Engineer: One loop arginine stands out on this target, the TonB C-terminal domain-containing protein from Sorangium, because it meets the framework, CDR1 and CDR3 of our nanobody. Numbering is sequential along each chain.

The target sequence is MRCLEPGEADAGWLPPSPQPEPPPDDAGAPPDGGAPDAAPIDGGVPDASIVSAPPPLVEVREPEFMNGDVPNVAKRLEKVSTDLAQCVADHGGLSGASGSVKIQFLVRVRGRAEGVEILESRGVTSDAQRCIRQFLKNRAIGTPSADPVGVTVTLSLRAAK

The starting nanobody is QVQLQESGGGLVQAGGSLRLSCAASGRRFSIFDFGWYRQAPGKERELVATIYNDGDTDYADSVRGRFTIARDNAKNTVYLQMNSLNPEDTAVYYCNAAGFDRVSGSLLSYWGQGTQVTVSS

This is the structural model for those sequences.
């Protein structure tokens, strides 16, 4: 299970040792839940003029890494936290006072997030989760210390005021 | 275990084209993202093209518009079409498969042995 030793980025590039074959896990993307009707709110003005609450507050918890680290990943996620919060606000908001989203992706030397998946979530709709995945897909997220590095990070969400 | 074998390298004149193949054996080709890397003598390796498991692609600036990465899930093969080759493209080309084991959550990464591409002027 090793590409490169942690902390040894680009030092003496060697082919990694082979790993045992993983179990099958290509059953495809999660079900999309069926497309909703085409015009969910066009019959009425989708009026967000009610200023009841801003998007949730997003806190990026300490990331966990596999095969190295991505030193700036938390800062990069914080810089886009407003966009991530907007995904939640645009798709049903939080179901309560708080929620969370546990995200996993890998990063190669070009520093882009690949294979973005939501591992666990609480209080966040499926549509909001798809928005977050799509937003992070291929996004520049920081330079990894090895190639590839796995990243797991949790976003803590709190309702604004 | 996944094993990767590159082929299609060789000697080509500047301005020419080559198509590299990366044949994958083992299970679960469809869960992996694949990358083509290259390493010239005395230089650091360079990631030149990536194809994600959903088919999206990304390229290094040095090859954008000249190289095309593609995957054929039915044949368990990834390709790199290289057009308008110049001598600076001379390198050993390697493919890599990376992904997560959905059960254990482990990061998986497998490398091929490489194929030589030489572009003469």
């Amino acid at each position: 299970m090793r590409c490169l030793e942690p902390g040894e980025a680009d030092a003496g590039w060697l082919p990694p040792s082979p790993q045992p074959e993983p179990p099958p896990d290509d059953a495809g993307a999660p079900p999309d839940g069926g497309a909703p009707d085409a015009a969910p709110i066009d019959g009425g003005v989708p009026d967000a003029s009610i200023v009841s609450a801003p998007p949730p507050l997003v806190e990026v918890r300490e990331p966990e890494f596999m095969n190295g680290d991505v030193p700036n990943v938390a800062k990069r996620l914080e810089k886009v936290s407003t966009d991530l919060a907007q995904c939640v606000a645009d798709h049903g908001g939080l179901s309560g006072a708080s929620g969370s989203v546990k995200i996993q992706f890998l990063v190669r030397v070009r520093g882009r997030a690949e294979g973005v998946e939501i591992l666990e979530s609480r209080g966040v709709t499926s549509d909001a989760q798809r928005c977050i995945r799509q937003f992070l897909k291929n996004r520049a997220i920081g330079t990894p210390s090895a190639d590839p590095v796995g990243v797991t990070v949790t976003l803590s969400l709190r309702a604004a005021k | 275990q996944v094993q990767l074998q590159e082929s299609g390298g060789g000697l080509v004149q500047a301005g020419g084209s080559l198509r590299l193949s990366c044949a994958a054996s083992g299970r679960r080709f469809s869960i992996f993202d694949f990358g083509w890397y290259r390493q010239a003598p005395g230089k650091e390796r360079e990631l030149v093209a990536t194809i994600y498991n959903d088919g999206d692609t990304d390229y290094a600036d040095s090859v954008r518009g000249r190289f095309t990465i593609a995957r054929d899930n039915a044949k368990n093969t990834v390709y790199l079409q290289m057009n308008s080759l110049n001598p600076e493209d001379t390198a050993v080309y390697y493919c890599n498969a990376a992904g997560f084991d959905r059960v254990s959550g482990s990061l998986l990464s497998y490398w091929g042995q490489g194929t030589q591409v030489t572009v003469s002027s």

How do they fit together?

Analyst: The structures are models, and every effect on binding is an estimate that no experiment has checked. That arginine, R108, hydrogen bonds to binder Y37, N96 and the backbone of D33. In CDR3, binder F100 and L107 rest against a patch around target M66 and L106. In CDR2, binder D54 and D56 form salt bridges with target K137, and binder D58 with target R110 and R112.

Engineer: Each design makes swaps in the parent, the best binder so far. What does T57→A in CDR2 do?

Analyst: Predicted affinity rises, and this becomes the parent. Neither threonine nor the smaller alanine has a lasting contact with the target. The pose shifts, but the contacts don't explain the gain.

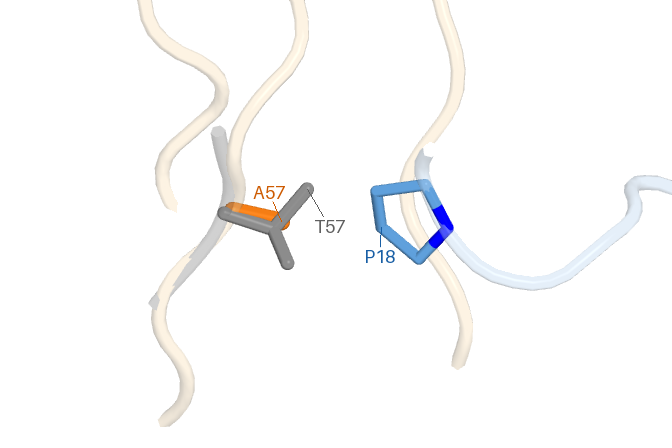
T57→A is shown with target P18, with the old side chain gray, the new one orange and the target blue. These views use one predicted model apiece and draw its polar contacts as dashes; the text counts only contacts that most of the models share.

Engineer: And Y59→F, further along CDR2?

Analyst: It is predicted to be harmless, with no gain, so the parent stays. Either ring only grazes target R110, and the pose shifts. The tyrosine hydroxyl appears to contribute little.

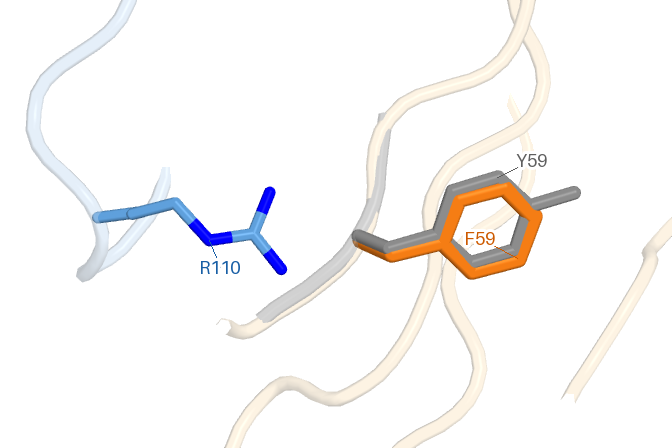
Y59→F is shown with target R110.

Engineer: What about F100→D in CDR3?

Analyst: The modelled interface deteriorates sharply, and the parent keeps F100. Its ring lies against target M66, Q104, F105, L106 and G150, whereas the aspartate design has no reliable placement. A short, charged side chain probably cannot cover this largely nonpolar patch, and would be costly to pull out of water.

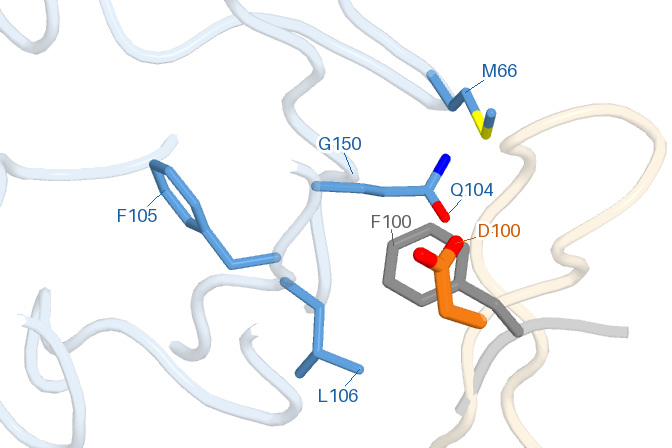
F100→D is shown with target M66, Q104, F105, L106 and G150.

Engineer: How does G35→K in CDR1 fare?

Analyst: Predicted affinity falls steeply, so the swap is dropped. The glycine just brushes target R108, and with lysine the binding arrangement is uncertain. A long, positive side chain may both crowd and repel that arginine.

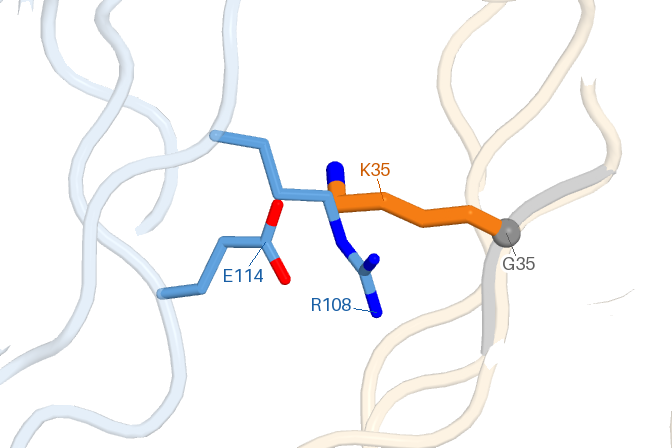
G35→K is shown with target R108 and E114.

Engineer: What happens with G105→W in CDR3?

Analyst: Predicted affinity is about level, and the parent stands. Glycine skims target M66 and Q104. In a shifted pose, tryptophan leans on target Q104 and L119, and its backbone hydrogen bonds to Q104. There seems to be room for a large residue, though the added contact brings no clear benefit.

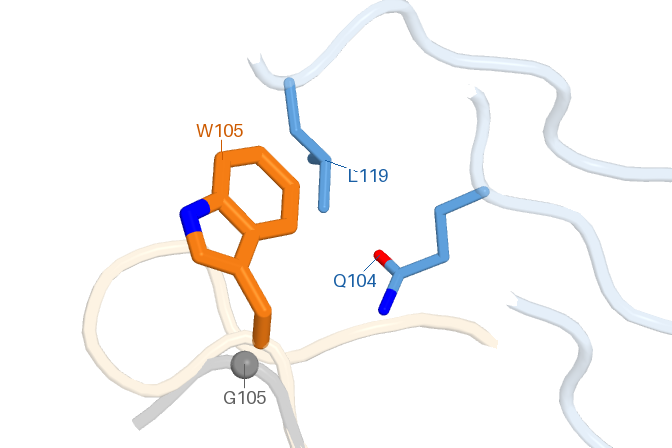
G105→W is shown with target Q104 and L119.

Engineer: Take Y52→L + N53→I + G99→M + S106→N, across CDR2 and CDR3.

Analyst: The set is predicted to be very harmful and is not kept. In the parent, Y52 lies against target E114 and N138 and hydrogen bonds to the latter. Binder N53 has no stable partner, while G99 and S106 lightly touch target L106 and M66, respectively. Leucine cannot supply the tyrosine's hydroxyl, and methionine might crowd CDR3, but the design has no dependable pose and no single swap can be blamed.

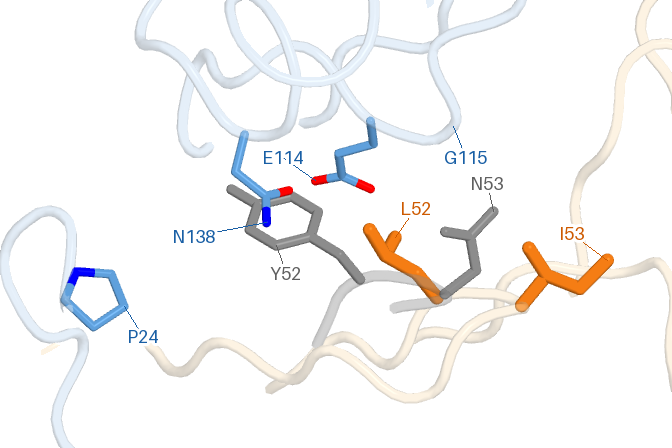
Y52→L + N53→I are shown with target P24, E114, G115 and N138.

Engineer: And Y52→W + D54→V + N96→K + S109→T, in the same loops?

Analyst: Predicted affinity falls a long way, leaving the parent in place. Besides altering binder Y52, this replaces D54, which pairs with target K137, N96, which bonds to target R108, and S109, which rests on target P148. The new contacts cannot be read with confidence. Losing a salt bridge and putting lysine near an arginine are plausible costs, though neither is isolated.

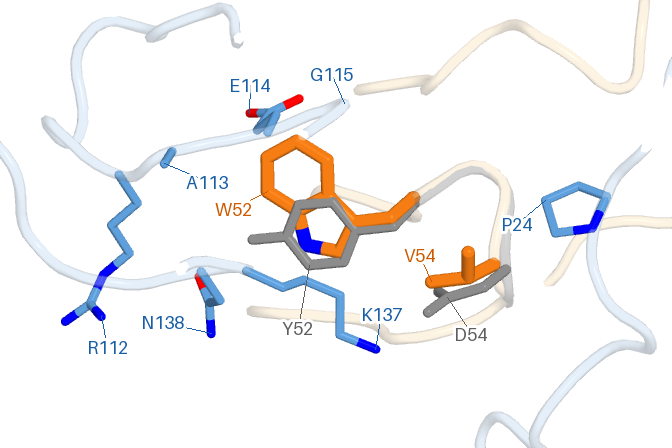
Y52→W + D54→V are shown with target residues including E114, K137 and N138.

Engineer: What does D101→N do in CDR3?

Analyst: The modelled interface is about as good as before, and the parent is retained. Aspartate has no persistent contact, while the neutral asparagine meets target D26 in a shifted pose. Neither the charge nor the new contact seems to count for much.

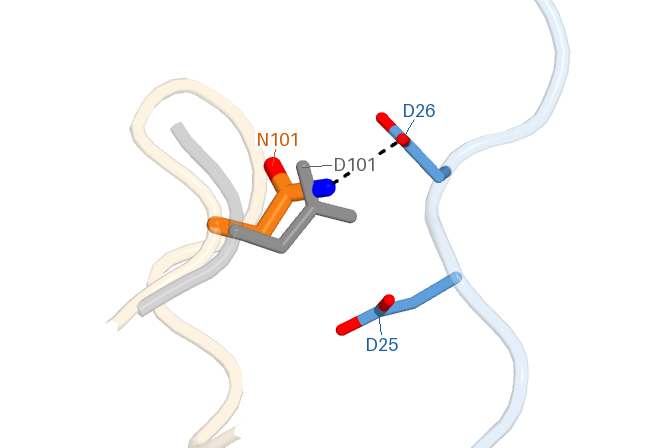
D101→N is shown with target D25 and D26.

Engineer: How about V103→L, also in CDR3?

Analyst: This swap is predicted to be harmless, but is not carried forward. Although the pose shifts, neither residue engages the target consistently, so the extra carbon presumably has nothing to cover.

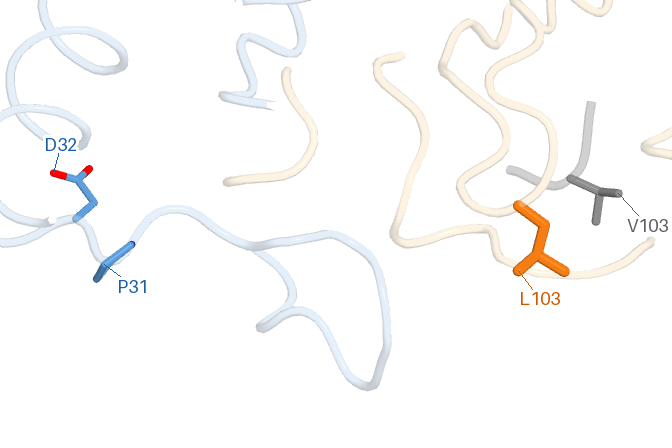
V103→L is shown with target P31 and D32.

Engineer: What comes of G55→S + Y59→K + N96→L + A98→I, in CDR2 and CDR3?

Analyst: The modelled interface deteriorates severely, so the parent stays. Binder G55 has no regular contact and Y59 grazes target R110, but N96 bonds to target R108 and A98 sits against target L106. Leucine's side chain cannot hydrogen bond, isoleucine may be too bulky, and lysine could repel target R110. With no trustworthy pose, these remain possibilities.

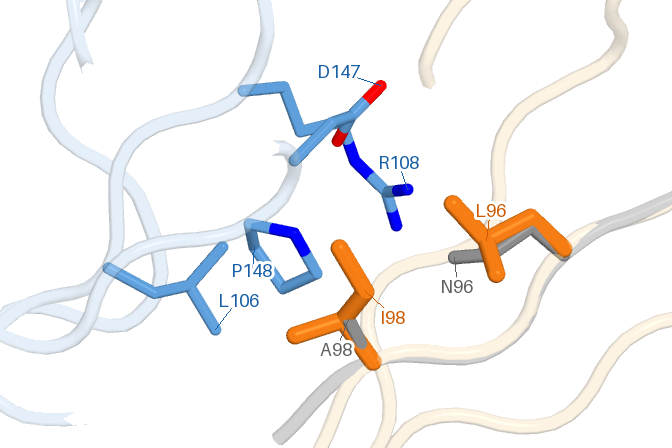
A98→I + N96→L are shown with target L106, R108, D147 and P148.

Engineer: And F34→L in CDR1?

Analyst: It is predicted to be harmful, and F34 is kept. Both residues make only glancing contact with target R108, yet the binder adopts a different pose. The contacts don't explain the loss, though the ring may help support the nanobody's own shape.

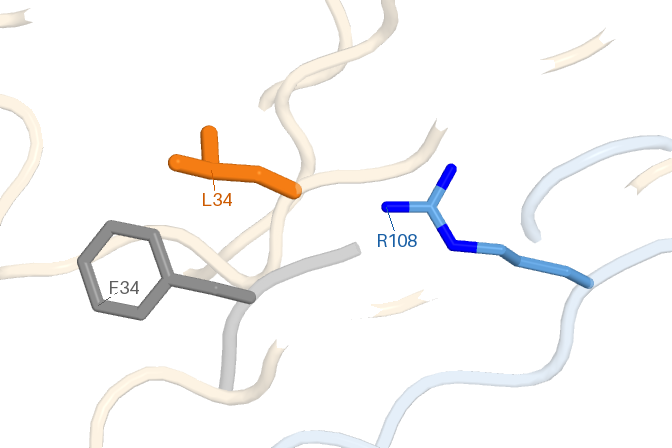
F34→L is shown with target R108.

Engineer: Consider G35→Q + T50→Y + D56→E + R102→F, spanning all three CDRs.

Analyst: Predicted affinity falls heavily, and the design is set aside. Binder G35 and T50 both brush target R108, with T50 also skimming target E114. Binder D56 pairs with target K137, and binder R102 has no firm contact. No convincing pose emerges after the swaps. Crowding near target R108 would fit both this design and G35→K, but the other changes could contribute.

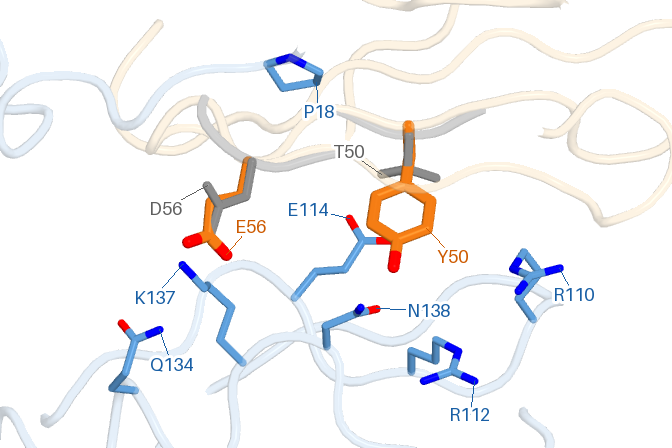
D56→E + T50→Y are shown with target residues including R110, R112, E114, K137 and N138.

Engineer: What about L107→F in CDR3?

Analyst: The modelled interface deteriorates, so leucine stays. It nestles against target M66, L106, P148 and V149, and phenylalanine keeps those while adding N67 and G150. As the pose shifts, binder D58 settles against target R110, binder R64 moves away from that like charge, and the backbone of binder G105 bonds to target Q104. However, binder D58 loses its salt bridge to target R112, and binder F100 loses its packing against target L106. The larger ring may disturb more than it adds.

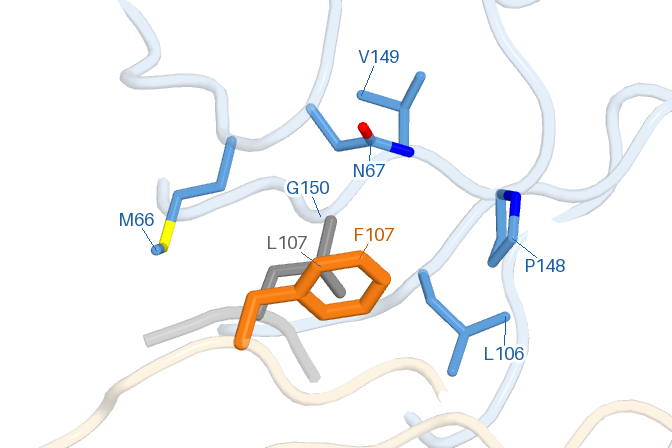
L107→F is shown with target M66, N67, L106, P148, V149 and G150.

Engineer: How does N53→G in CDR2 turn out?

Analyst: There is little change in predicted affinity, and the parent stands. The pose shifts, but neither residue holds a contact with the target, which suggests the asparagine side chain is dispensable.

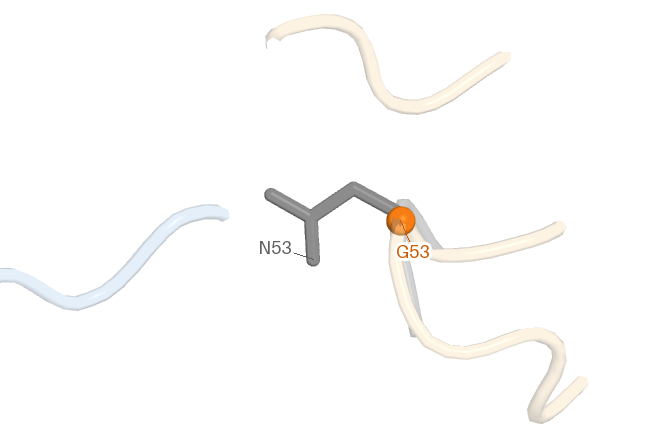
N53→G is shown with no target residue close enough to draw.

Engineer: And G105→R in CDR3?

Analyst: This is predicted to be helpful, and it joins T57→A in the parent. Where glycine only skimmed target M66 and Q104, arginine hydrogen bonds to Q104 and lies along Q104 and L119 in a shifted pose. Tryptophan reaches the same residues without a gain, so a flexible chain with a positive, hydrogen-bonding tip probably matters more than bulk.

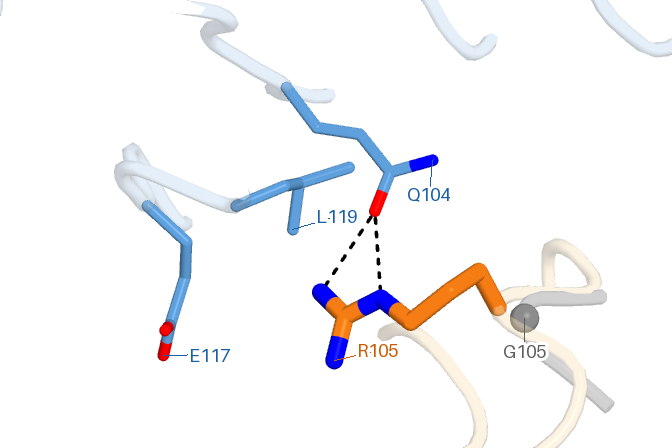
G105→R is shown with target Q104, E117 and L119.

Engineer: What happens with R27→D + D33→G + Y52→T + N53→V, in CDR1 and CDR2?

Analyst: The modelled interface improves, making this the parent, with a different pose. Binder position 27 has no stable contact before or after. Binder G33 keeps the backbone bond to target R108, gives up a bond to the backbone of target G115, and removes a negative charge near target E114. Binder T52 still rests on E114 but lacks the tyrosine's contacts with target N138, and binder V53 now just reaches G115. Relief of charge repulsion is a reasonable explanation, though no swap can take the credit alone.

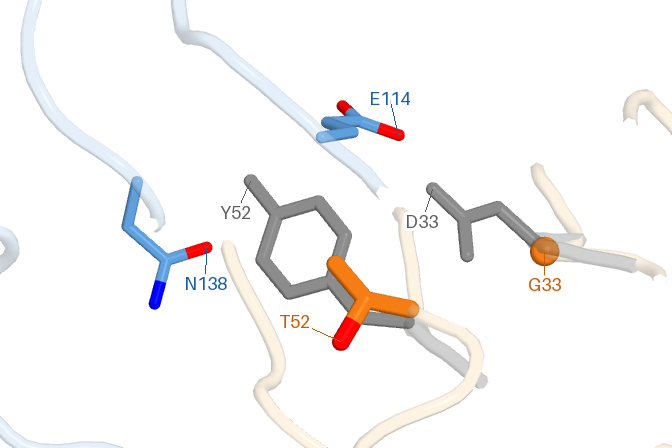
Y52→T + D33→G are shown with target E114 and N138.

Engineer: Which design comes out best overall?

Analyst: That one, with predicted affinity far above the start. It carries R27→D + D33→G + Y52→T + N53→V + T57→A + G105→R.

Its sequence is QVQLQESGGGLVQAGGSLRLSCAASGDRFSIFGFGWYRQAPGKERELVATITVDGDADYADSVRGRFTIARDNAKNTVYLQMNSLNPEDTAVYYCNAAGFDRVSRSLLSYWGQGTQVTVSS

Its interface is modelled with confidence. Binder R105 forms a salt bridge with target E117, binder D54 now pairs with target R133, and binder D56 bonds to target N138 while still pairing with K137. The framework adds packing, with R19 on target W13, Y79 on target W13 and P15, and A70 on target P16.

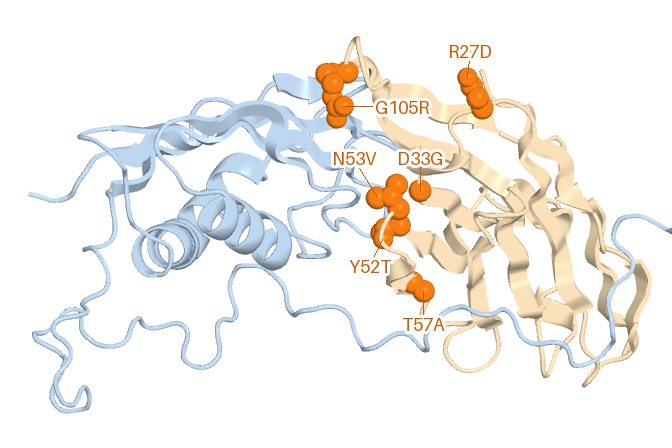
The whole final complex shows the target in pale blue and the binder in pale orange, with side chains that differ from the start as orange spheres.

Engineer: So what does this target want from a binder?

Analyst: The predictions favor nonpolar cover for the patch around target M66 and L106, with phenylalanine at binder position 100 and leucine at 107. They favor arginine at binder 105, reaching target Q104, E117 and L119, and acidic residues at binder 54, 56 and 58, facing target R133, K137, R110 and R112. Around target R108, the preferred design keeps hydrogen bonds from binder Y37, N96 and the backbone at 33, along with F34 and a tiny G35. Alanine is favored at binder 57 for unclear reasons, while small, neutral residues at 33 and 52 are supported only as part of a combination.

The predictions argue against aspartate at binder 100, a larger ring at 107, leucine at 34, and bulky or positive side chains pressed toward target R108.